Side-chain changes in an antibody Fv against a carbamoyl-phosphate synthetase domain

The starting design is an antibody Fv modelled against the oligomerization domain of the carbamoyl-phosphate synthetase large chain from Rhodobacterales.

Target sequence: MARSRLDRDLDRALLDQDQRRRVEETLGDMPRDALSALVGYGLHDSDIARYHGLPRQLVTELRELWQIPPNP

Starting Fv: VH: EVQLVQSGPEVKKPGASIKVSCRASGYTFTDYAMTWVRQAPGQGLEWMGWILISVNVKNSAQKFQGRVTMTTDTSTSTAYMEVRSLRSDDTAVYYCARDSDRRGRGISIEYWGQGTLVTVSS VL: DIVMTQSPLSLPVTLGQPASISCRSSRGVVDRNGNNRLNWFQQRPGQSPRRLIHNASNRDSGVPDRFSGSGSRTDFTLKISRVEAEDVGVYYCMQDYEFPLTFGQGTKVEIK

Backbone model:
């Protein structure tokens, strides 16, 4: 089976296995859509990190990888 | 006007499951999150979980993980909360609640359903 | 988890007199915008909760101005300047700073 689109995106972000697991556990199997929706909901990177238990830097890296504009 | 109308009261036996519905109106259902809170008779409020509807992102209180499932049906603007393996101490009024205006940049609850009494008795 | 501790748990009051309810969080609840993520709810007998105050001090639309909230970081207060009969019920503080969302134990206000 070919690797998932998610696996390819996480490779680009240079995530290790622990970080990948945390992303899947917290944002689910469509983490780009989840992150985009959390930003659209009005959350800043620090809010997303705080609510969902992800390192703030990881949230920022994924948001930039997926070209999701931050809230002002 | 924001309204959350919940399914009616139910009586269940231990070991059964319950699925409470919460029908939303007066706003764009997929723009918001839904929170579930319960209250045992004579007791305080207890947060159960939260679901961001557009993308089905969820968070649940640890005591409920593994036996609570939150889902939605966007075609009917209805949220569901299912509790499996019911015990007598799951007897409570179950509430759905919608978050506030997102301009405050947080996850807050403002609008509440009328509550659904679930009684678990042998 | 952030523990919310209310005092008193029972508050008998005389009509027309002030009432004050304390809420303390086990950790600071100030977000990146400087907002104290603390809410106050009123639950009248047999009814769903109703939010009175958000962000510690912001009164919700339609809430009488006899209700006010104050405090910061970990120490918060709800005040009713002159208690009316319709104010009977249980009052809860709640933090929405982080998951899990947590409530205080409740303060039962009743007319003596």
């Amino acid at each position: 089976m070919a690797r998932s689109r998610l696996d390819r995106d996480l490779d680009r972000a240079l995530l290790d296995q622990d970080q990948r697991r945390r992303v899947e556990e917290t944002l689910g199997d469509m983490p780009r859509d989840a992150l985009s929706a959390l930003v659209g909901y009005g959350l800043h990177d620090s809010d997303i990190a705080r609510y969902h238990g992800l390192p703030r830097q990881l949230v920022t890296e994924l948001r930039e990888l997926w070209q999701i504009p931050p809230n002002p | 006007e924001v309204q959350l109308v919940q399914s009616g009261p139910e009586v269940k036996k231990p070991g059964a499951s319950i699925k409470v519905s919460c029908r939303a109106s007066g706003y764009t259902f997929t723009d918001y999150a839904m929170t579930w809170v319960r209250q045992a008779p004579g007791q305080g409020l207890e947060w159960m979980g939260w679901i961001l509807i557009s993308v089905n992102v969820k968070n649940s209180a640890q005591k409920f993980q593994g036996r609570v499932t939150m889902t939605t049906d966007t075609s009917t603007s209805t949220a569901y909360m299912e509790v499996r393996s019911l015990r007598s101490d799951d007897t409570a009024v179950y509430y759905c609640a919608r978050d506030s205006d997102r301009r405050g940049r947080g996850i807050s609850i403002e609008y509440w359903g009328q509550g659904t009494l679930v009684t678990v008795s042998s | 988890d952030i523990v919310m501790t209310q005092s008193p748990l029972s508050l008998p009051v005389t009509l027309g007199q002030p009432a004050s309810i304390s809420c303390r969080s086990s950790r600071g609840v100030v977000d990146r915008n400087g907002n104290n993520r603390l809410n106050w709810f009123q639950q009248r007998p047999g009814q769903s909760p109703r939010r009175l105050i958000h962000n510690a001090s912001n009164r919700d639309s339609g809430v009488p101005d006899r209700f006010s909230g104050s405090g910061s970081r970990t120490d918060f207060t709800l005040k009713i300047s002159r208690v009316e009969a319709e104010d009977v019920g249980v009052y809860y503080c709640m933090q929405d700073y982080e998951f899990p969302l947590t409530f205080g134990q409740g303060t039962k206000v009743e007319i003596k």

Antibody residues are marked HC (heavy chain) or LC (light chain) and numbered sequentially along each chain. All structures and outcomes come from computer prediction, and none has been measured in an assay.

The Fv sits over two target tyrosines. HC A33, W50, L52, D99, R102 and I107 surround target Y41, with HC D99 hydrogen-bonding to it. Target Y51 lies against HC I107 and LC F99, and makes backbone hydrogen bonds with HC I107 and LC D96. CDR-H2 covers the helical target residues D33, A34, A37 and L38, while LC Y97 and E98 meet target R50 and LC R32 touches target H44. Each mutant is built on and compared with the template, the best design so far.

1. HC Y32L + LC Y97W lowers computed binding. In the template, HC Y32 has no stable contact, while LC Y97 lies against target R50 and shares a backbone hydrogen bond with it. Tryptophan could in principle offer arginine a broader ring, but the mutant has no reliable pose, and we cannot tell which change is responsible.

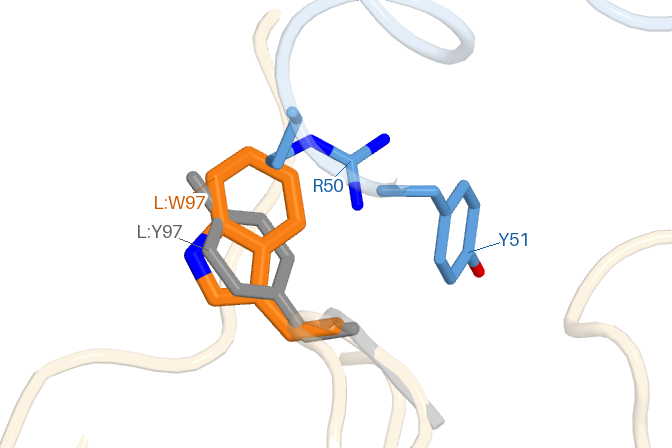
LC Y97W overlaid on the template's pose near target R50 and Y51, with the old side chain gray, the new one orange and target residues blue. In every panel, a dashed line is a polar contact in that particular model; the description keeps to bonds found in a majority of the models.

2. HC R102T + HC R105I is predicted to bind worse. HC R102 rests on target Y41 in the template, and HC R105 grazes target G42. Two long, charged CDR-H3 side chains become short, branched ones, and the model cannot place the Fv with confidence. Lost reach or lost charge could explain this.

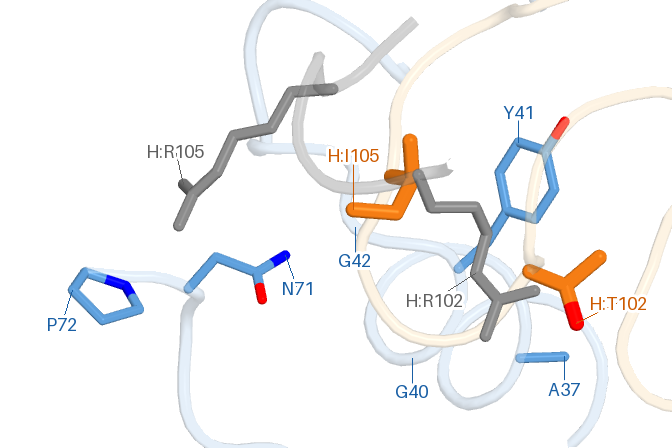
HC R102T + HC R105I overlaid on the template's pose, with target A37, G40, Y41 and G42.

3. With HC L52F + HC V57N, the modelled interface deteriorates sharply. The template sets HC L52 against target A37, L38 and Y41, and HC V57 against target A34. A rigid ring may crowd this nonpolar patch, and an amide is a poor partner for alanine. These remain inferences, as no dependable pose emerges.

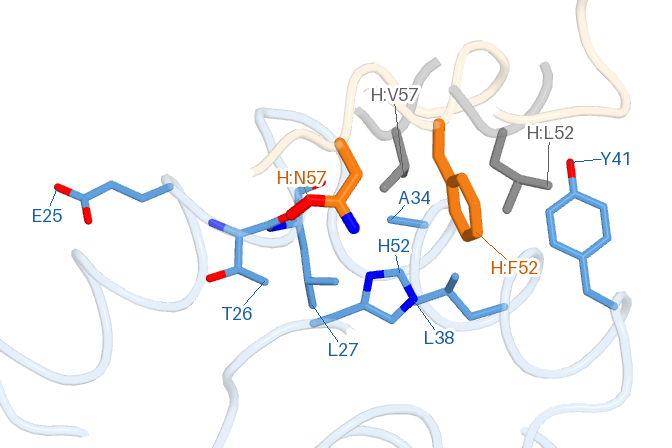
HC L52F + HC V57N, with target residues including A34, L38, Y41 and H52.

4. HC A33D + LC Y97R is predicted to be very damaging. The small HC A33 touches target Y41, where a carboxylate could be costly to bury. At LC 97, arginine replaces a ring lying on target R50 and could bring two positive charges together. Either is plausible, but the pose is too uncertain to show what happens.

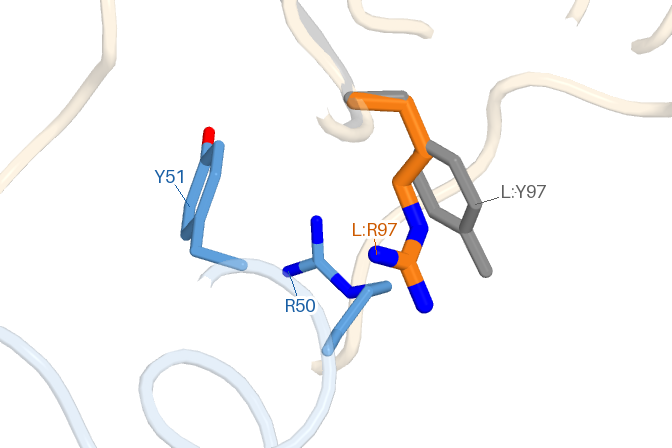
LC Y97R overlaid on the template's pose, with target R50 and Y51.

5. LC R32E + LC Y97W outperforms the template in silico. Where LC R32 only touched target H44, glutamate hydrogen-bonds to target S46 and forms a salt bridge with target R56. LC W97 keeps both of the tyrosine's interactions with target R50, and HC R105 gains packing and a hydrogen bond with target H44. The new charge pairing is an attractive explanation, although its effect is not separated from the tryptophan's. Both changes enter the template.

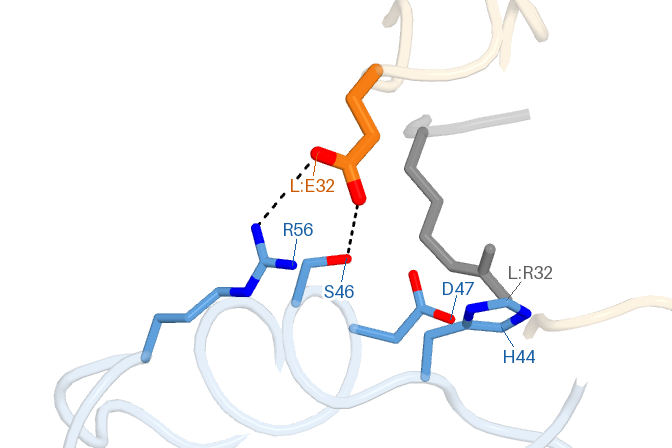
LC R32E, with target H44, S46, D47 and R56.

6. For LC V29I + LC L101F, computed binding goes up. Neither original residue has a lasting target contact, and LC I29 makes none either. LC F101, however, reaches target Y51, adding an aromatic neighbor to its ring, while HC W50 loses contact with target Y41. The phenylalanine is the likelier contributor, though an indirect effect of the isoleucine is possible. We carry both forward.

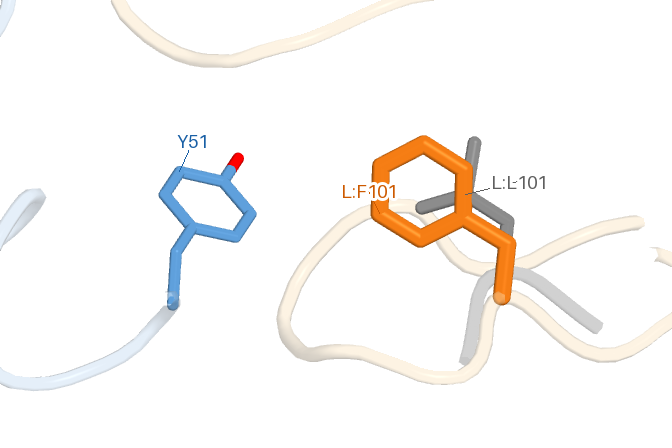
LC L101F, with target Y51.

7. HC L52Y + HC R103P is predicted to bind much worse. The tyrosine gives up leucine's contacts with target A37, L38 and Y41 and only brushes target H52. The pose shifts, and HC P103 lies on target L38 and Y41, where the arginine had no stable contact. HC R102 loses target Y41 and the hydrogen bond it makes in the template to the target G40 backbone, and HC I107 leaves target L43. Together with mutant 3, this suggests that a ring fits poorly at HC 52.

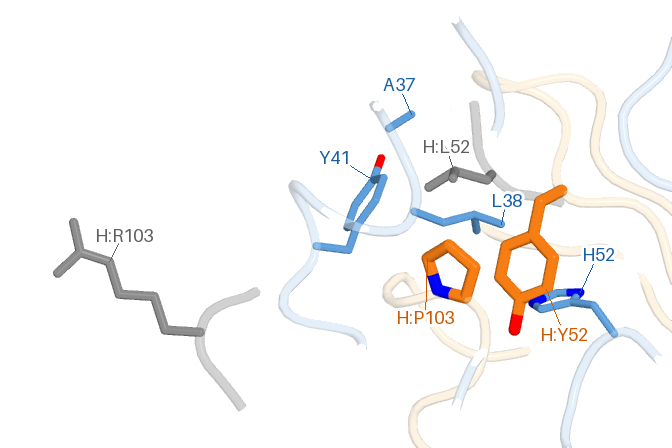
HC L52Y + HC R103P, with target A37, L38, Y41 and H52.

8. Under LC D96E + LC F99L, computed binding falls steeply. Both new residues keep their predecessors' contacts with target Y51, but the surroundings change. HC W50 moves from target H52 to Y51, HC L52 leaves target A37, and HC D99 loses its hydrogen bond to target Y41. Target D47 gains a salt bridge with LC R37 but also comes close to the like charge of LC D31. Apparently even conservative changes beside target Y51 can disturb the wider fit.

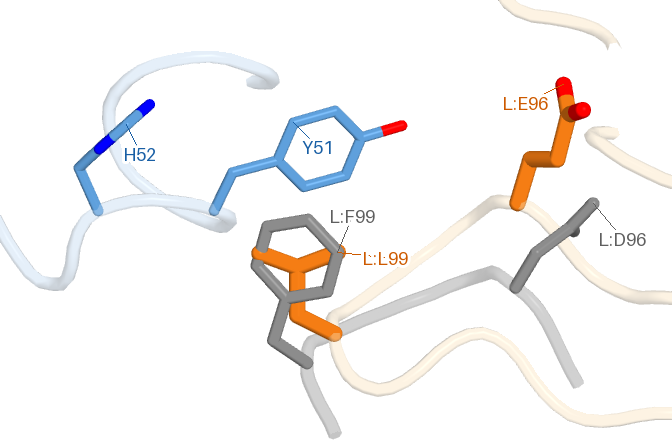
LC D96E + LC F99L, with target Y51 and H52.

9. LC E32R + LC W97Y underperforms badly in silico. This reverses mutant 5, removing the glutamate that engages target S46 and R56 and shrinking the ring on target R50. No trustworthy pose remains. An arginine near target R56 may be repelled, but because both changes are undone together, the result supports only the pair.

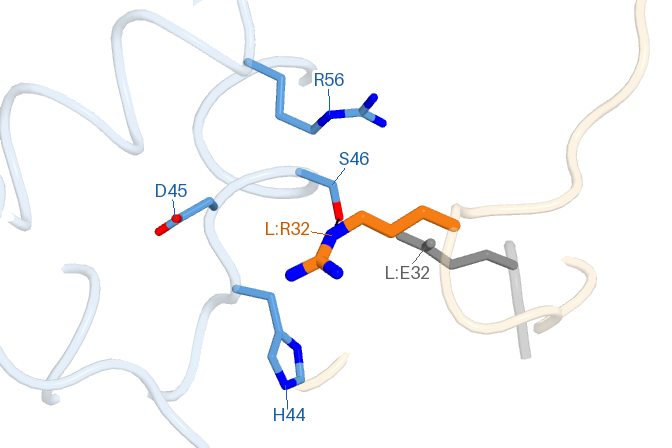
LC E32R, with target H44, D45, S46 and R56.

10. HC G104S + HC E110F makes computed binding go down. Neither position contacts the target consistently, before or after. Even so, HC R102 loses its hydrogen bond to target G40, and HC I107 loses target L43. Glycine permits backbone angles that serine disfavors, so CDR-H3 may be reshaped, although replacing a charged glutamate with a ring could also do that.

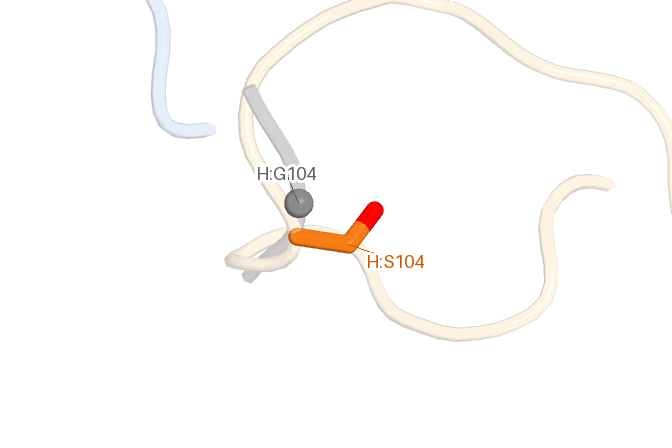
HC G104S, with no target residue near enough to be drawn.

11. HC R102L + HC I107W is predicted to be strongly damaging. Leucine still touches target Y41, but the arginine's hydrogen bond to G40 is gone. Tryptophan keeps target L43 and Y51 and adds L38 and Y41, yet loses the backbone hydrogen bond to Y51. HC A33 and L52 lose target Y41 and A37, respectively, while LC E32 gains packing on target S46 and LC N33 a hydrogen bond to target H44. Extra bulk does not seem to repay the lost interactions.

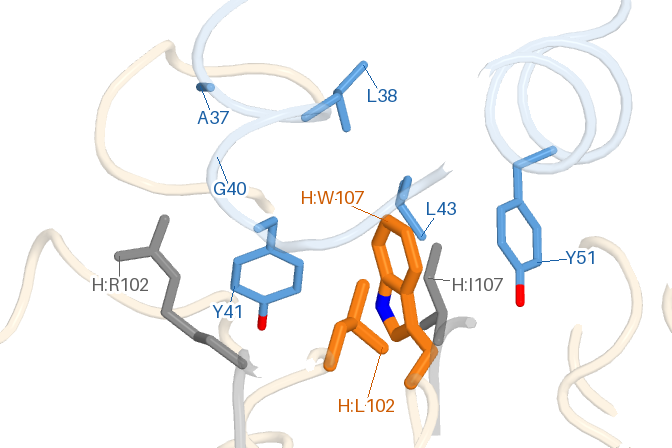
HC R102L + HC I107W, with target A37, L38, G40, Y41, L43 and Y51.

12. The modelled interface deteriorates greatly with HC A33Y + HC I107W. Large rings replace the alanine against target Y41 and the isoleucine against target L43 and Y51, and the Fv has no well-defined placement. Crowding is a reasonable guess, consistent with the other mutants that enlarge either position.

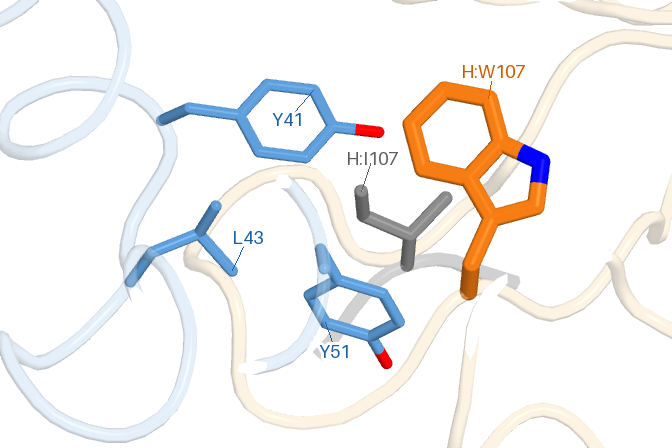
HC I107W overlaid on the template's pose, with target Y41, L43 and Y51.

13. HC R102L + HC G104S underperforms in silico. Leucine again keeps target Y41 without the hydrogen bond to G40, and the serine stays out of contact. HC W50 and I107 gain contact with target Y41, but LC D31 approaches the like-charged target D47. The loss is smaller than in mutant 11, which also has HC L102, hinting that HC W107 is costlier than HC S104.

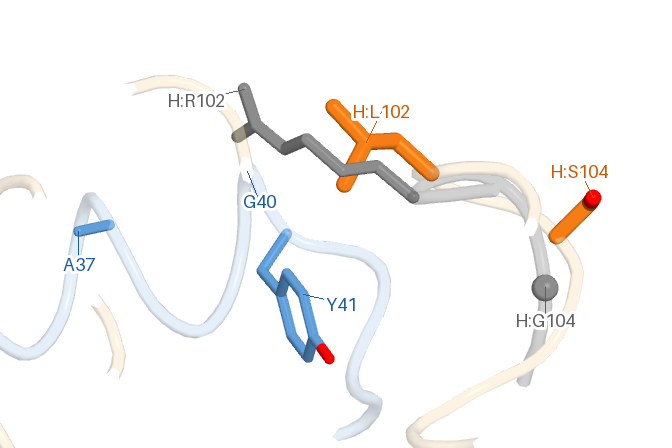
HC R102L + HC G104S, with target A37, G40 and Y41.

14. HC Y32R + LC N33D is predicted to be advantageous. Neither position has a stable target contact in the template or the mutant, so the contacts do not explain the gain. Longer-range electrostatics or loop conformation might contribute. Both changes join the template.

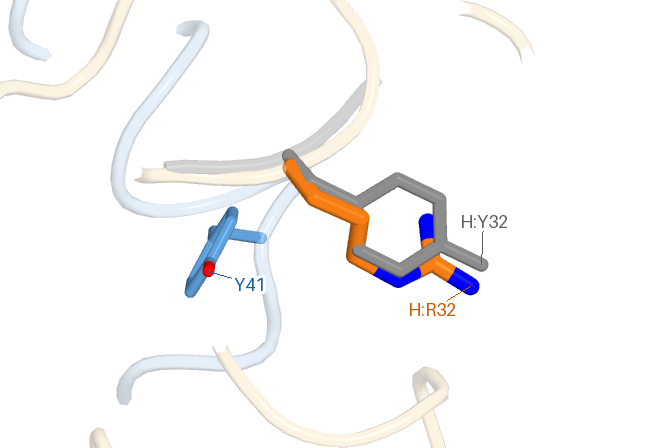
HC Y32R, with target Y41.

15. HC R32Q + HC R105Y is predicted to bind worse. In the template, HC R105 lies against target H44 and D47, hydrogen-bonds to S46 and forms a salt bridge with D47. Tyrosine keeps none of this, and HC Q32 adds only a glancing touch on target Y41. HC W50 also leaves target H52, and LC D31 nears target D47. Losing the arginine's polar network is the most likely cause.

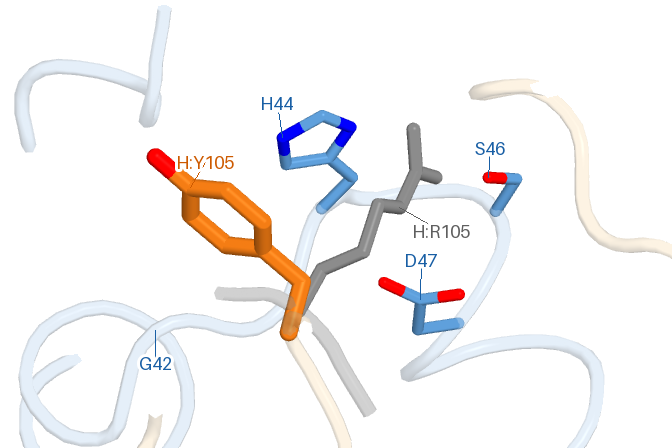
HC R105Y, with target G42, H44, S46 and D47.

The best design is mutant 14, carrying HC Y32R + LC V29I + LC R32E + LC N33D + LC Y97W + LC L101F. It is predicted to bind far better than the start, and its interface is modelled with confidence.

Final Fv: VH: EVQLVQSGPEVKKPGASIKVSCRASGYTFTDRAMTWVRQAPGQGLEWMGWILISVNVKNSAQKFQGRVTMTTDTSTSTAYMEVRSLRSDDTAVYYCARDSDRRGRGISIEYWGQGTLVTVSS VL: DIVMTQSPLSLPVTLGQPASISCRSSRGIVDEDGNNRLNWFQQRPGQSPRRLIHNASNRDSGVPDRFSGSGSRTDFTLKISRVEAEDVGVYYCMQDWEFPFTFGQGTKVEIK

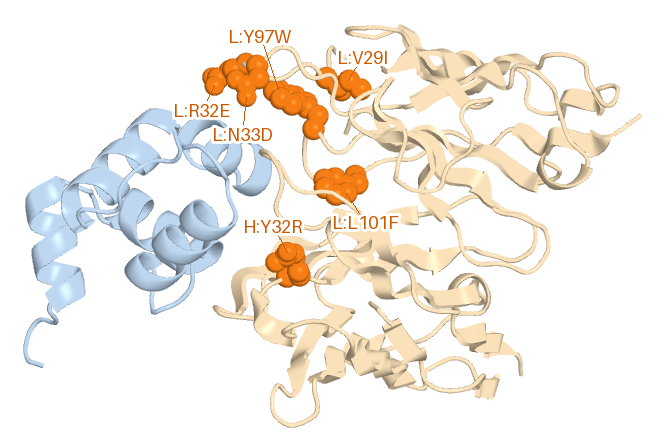
The final complex, with the target pale blue, the Fv pale orange and side chains that differ from the start shown as orange spheres.

What does this target want? Every mutant pairs two changes, so preferences at single positions are inferences. Around target Y41 and the neighboring helix, the predictions favor a small residue at HC 33, aliphatic side chains at HC 52 and 55, and the hydrogen bond from HC D99. Around target Y51, they favor isoleucine at HC 107, phenylalanines at LC 99 and 101, and the backbone hydrogen bond at LC D96. HC W50 covers target H52, and an aromatic residue at LC 97, tryptophan in the best design, covers target R50.

At the polar edge, the predictions favor glutamate at LC 32 for target S46 and R56, arginine at HC 105 for target D47, and arginine at HC 102 for the target G40 backbone. They disfavor large rings at HC 33, 52 and 107, aspartate at HC 33, and positive charge at LC 32 or 97. Positions without direct contacts also need care, since changes there accompany both gains and losses in computed binding.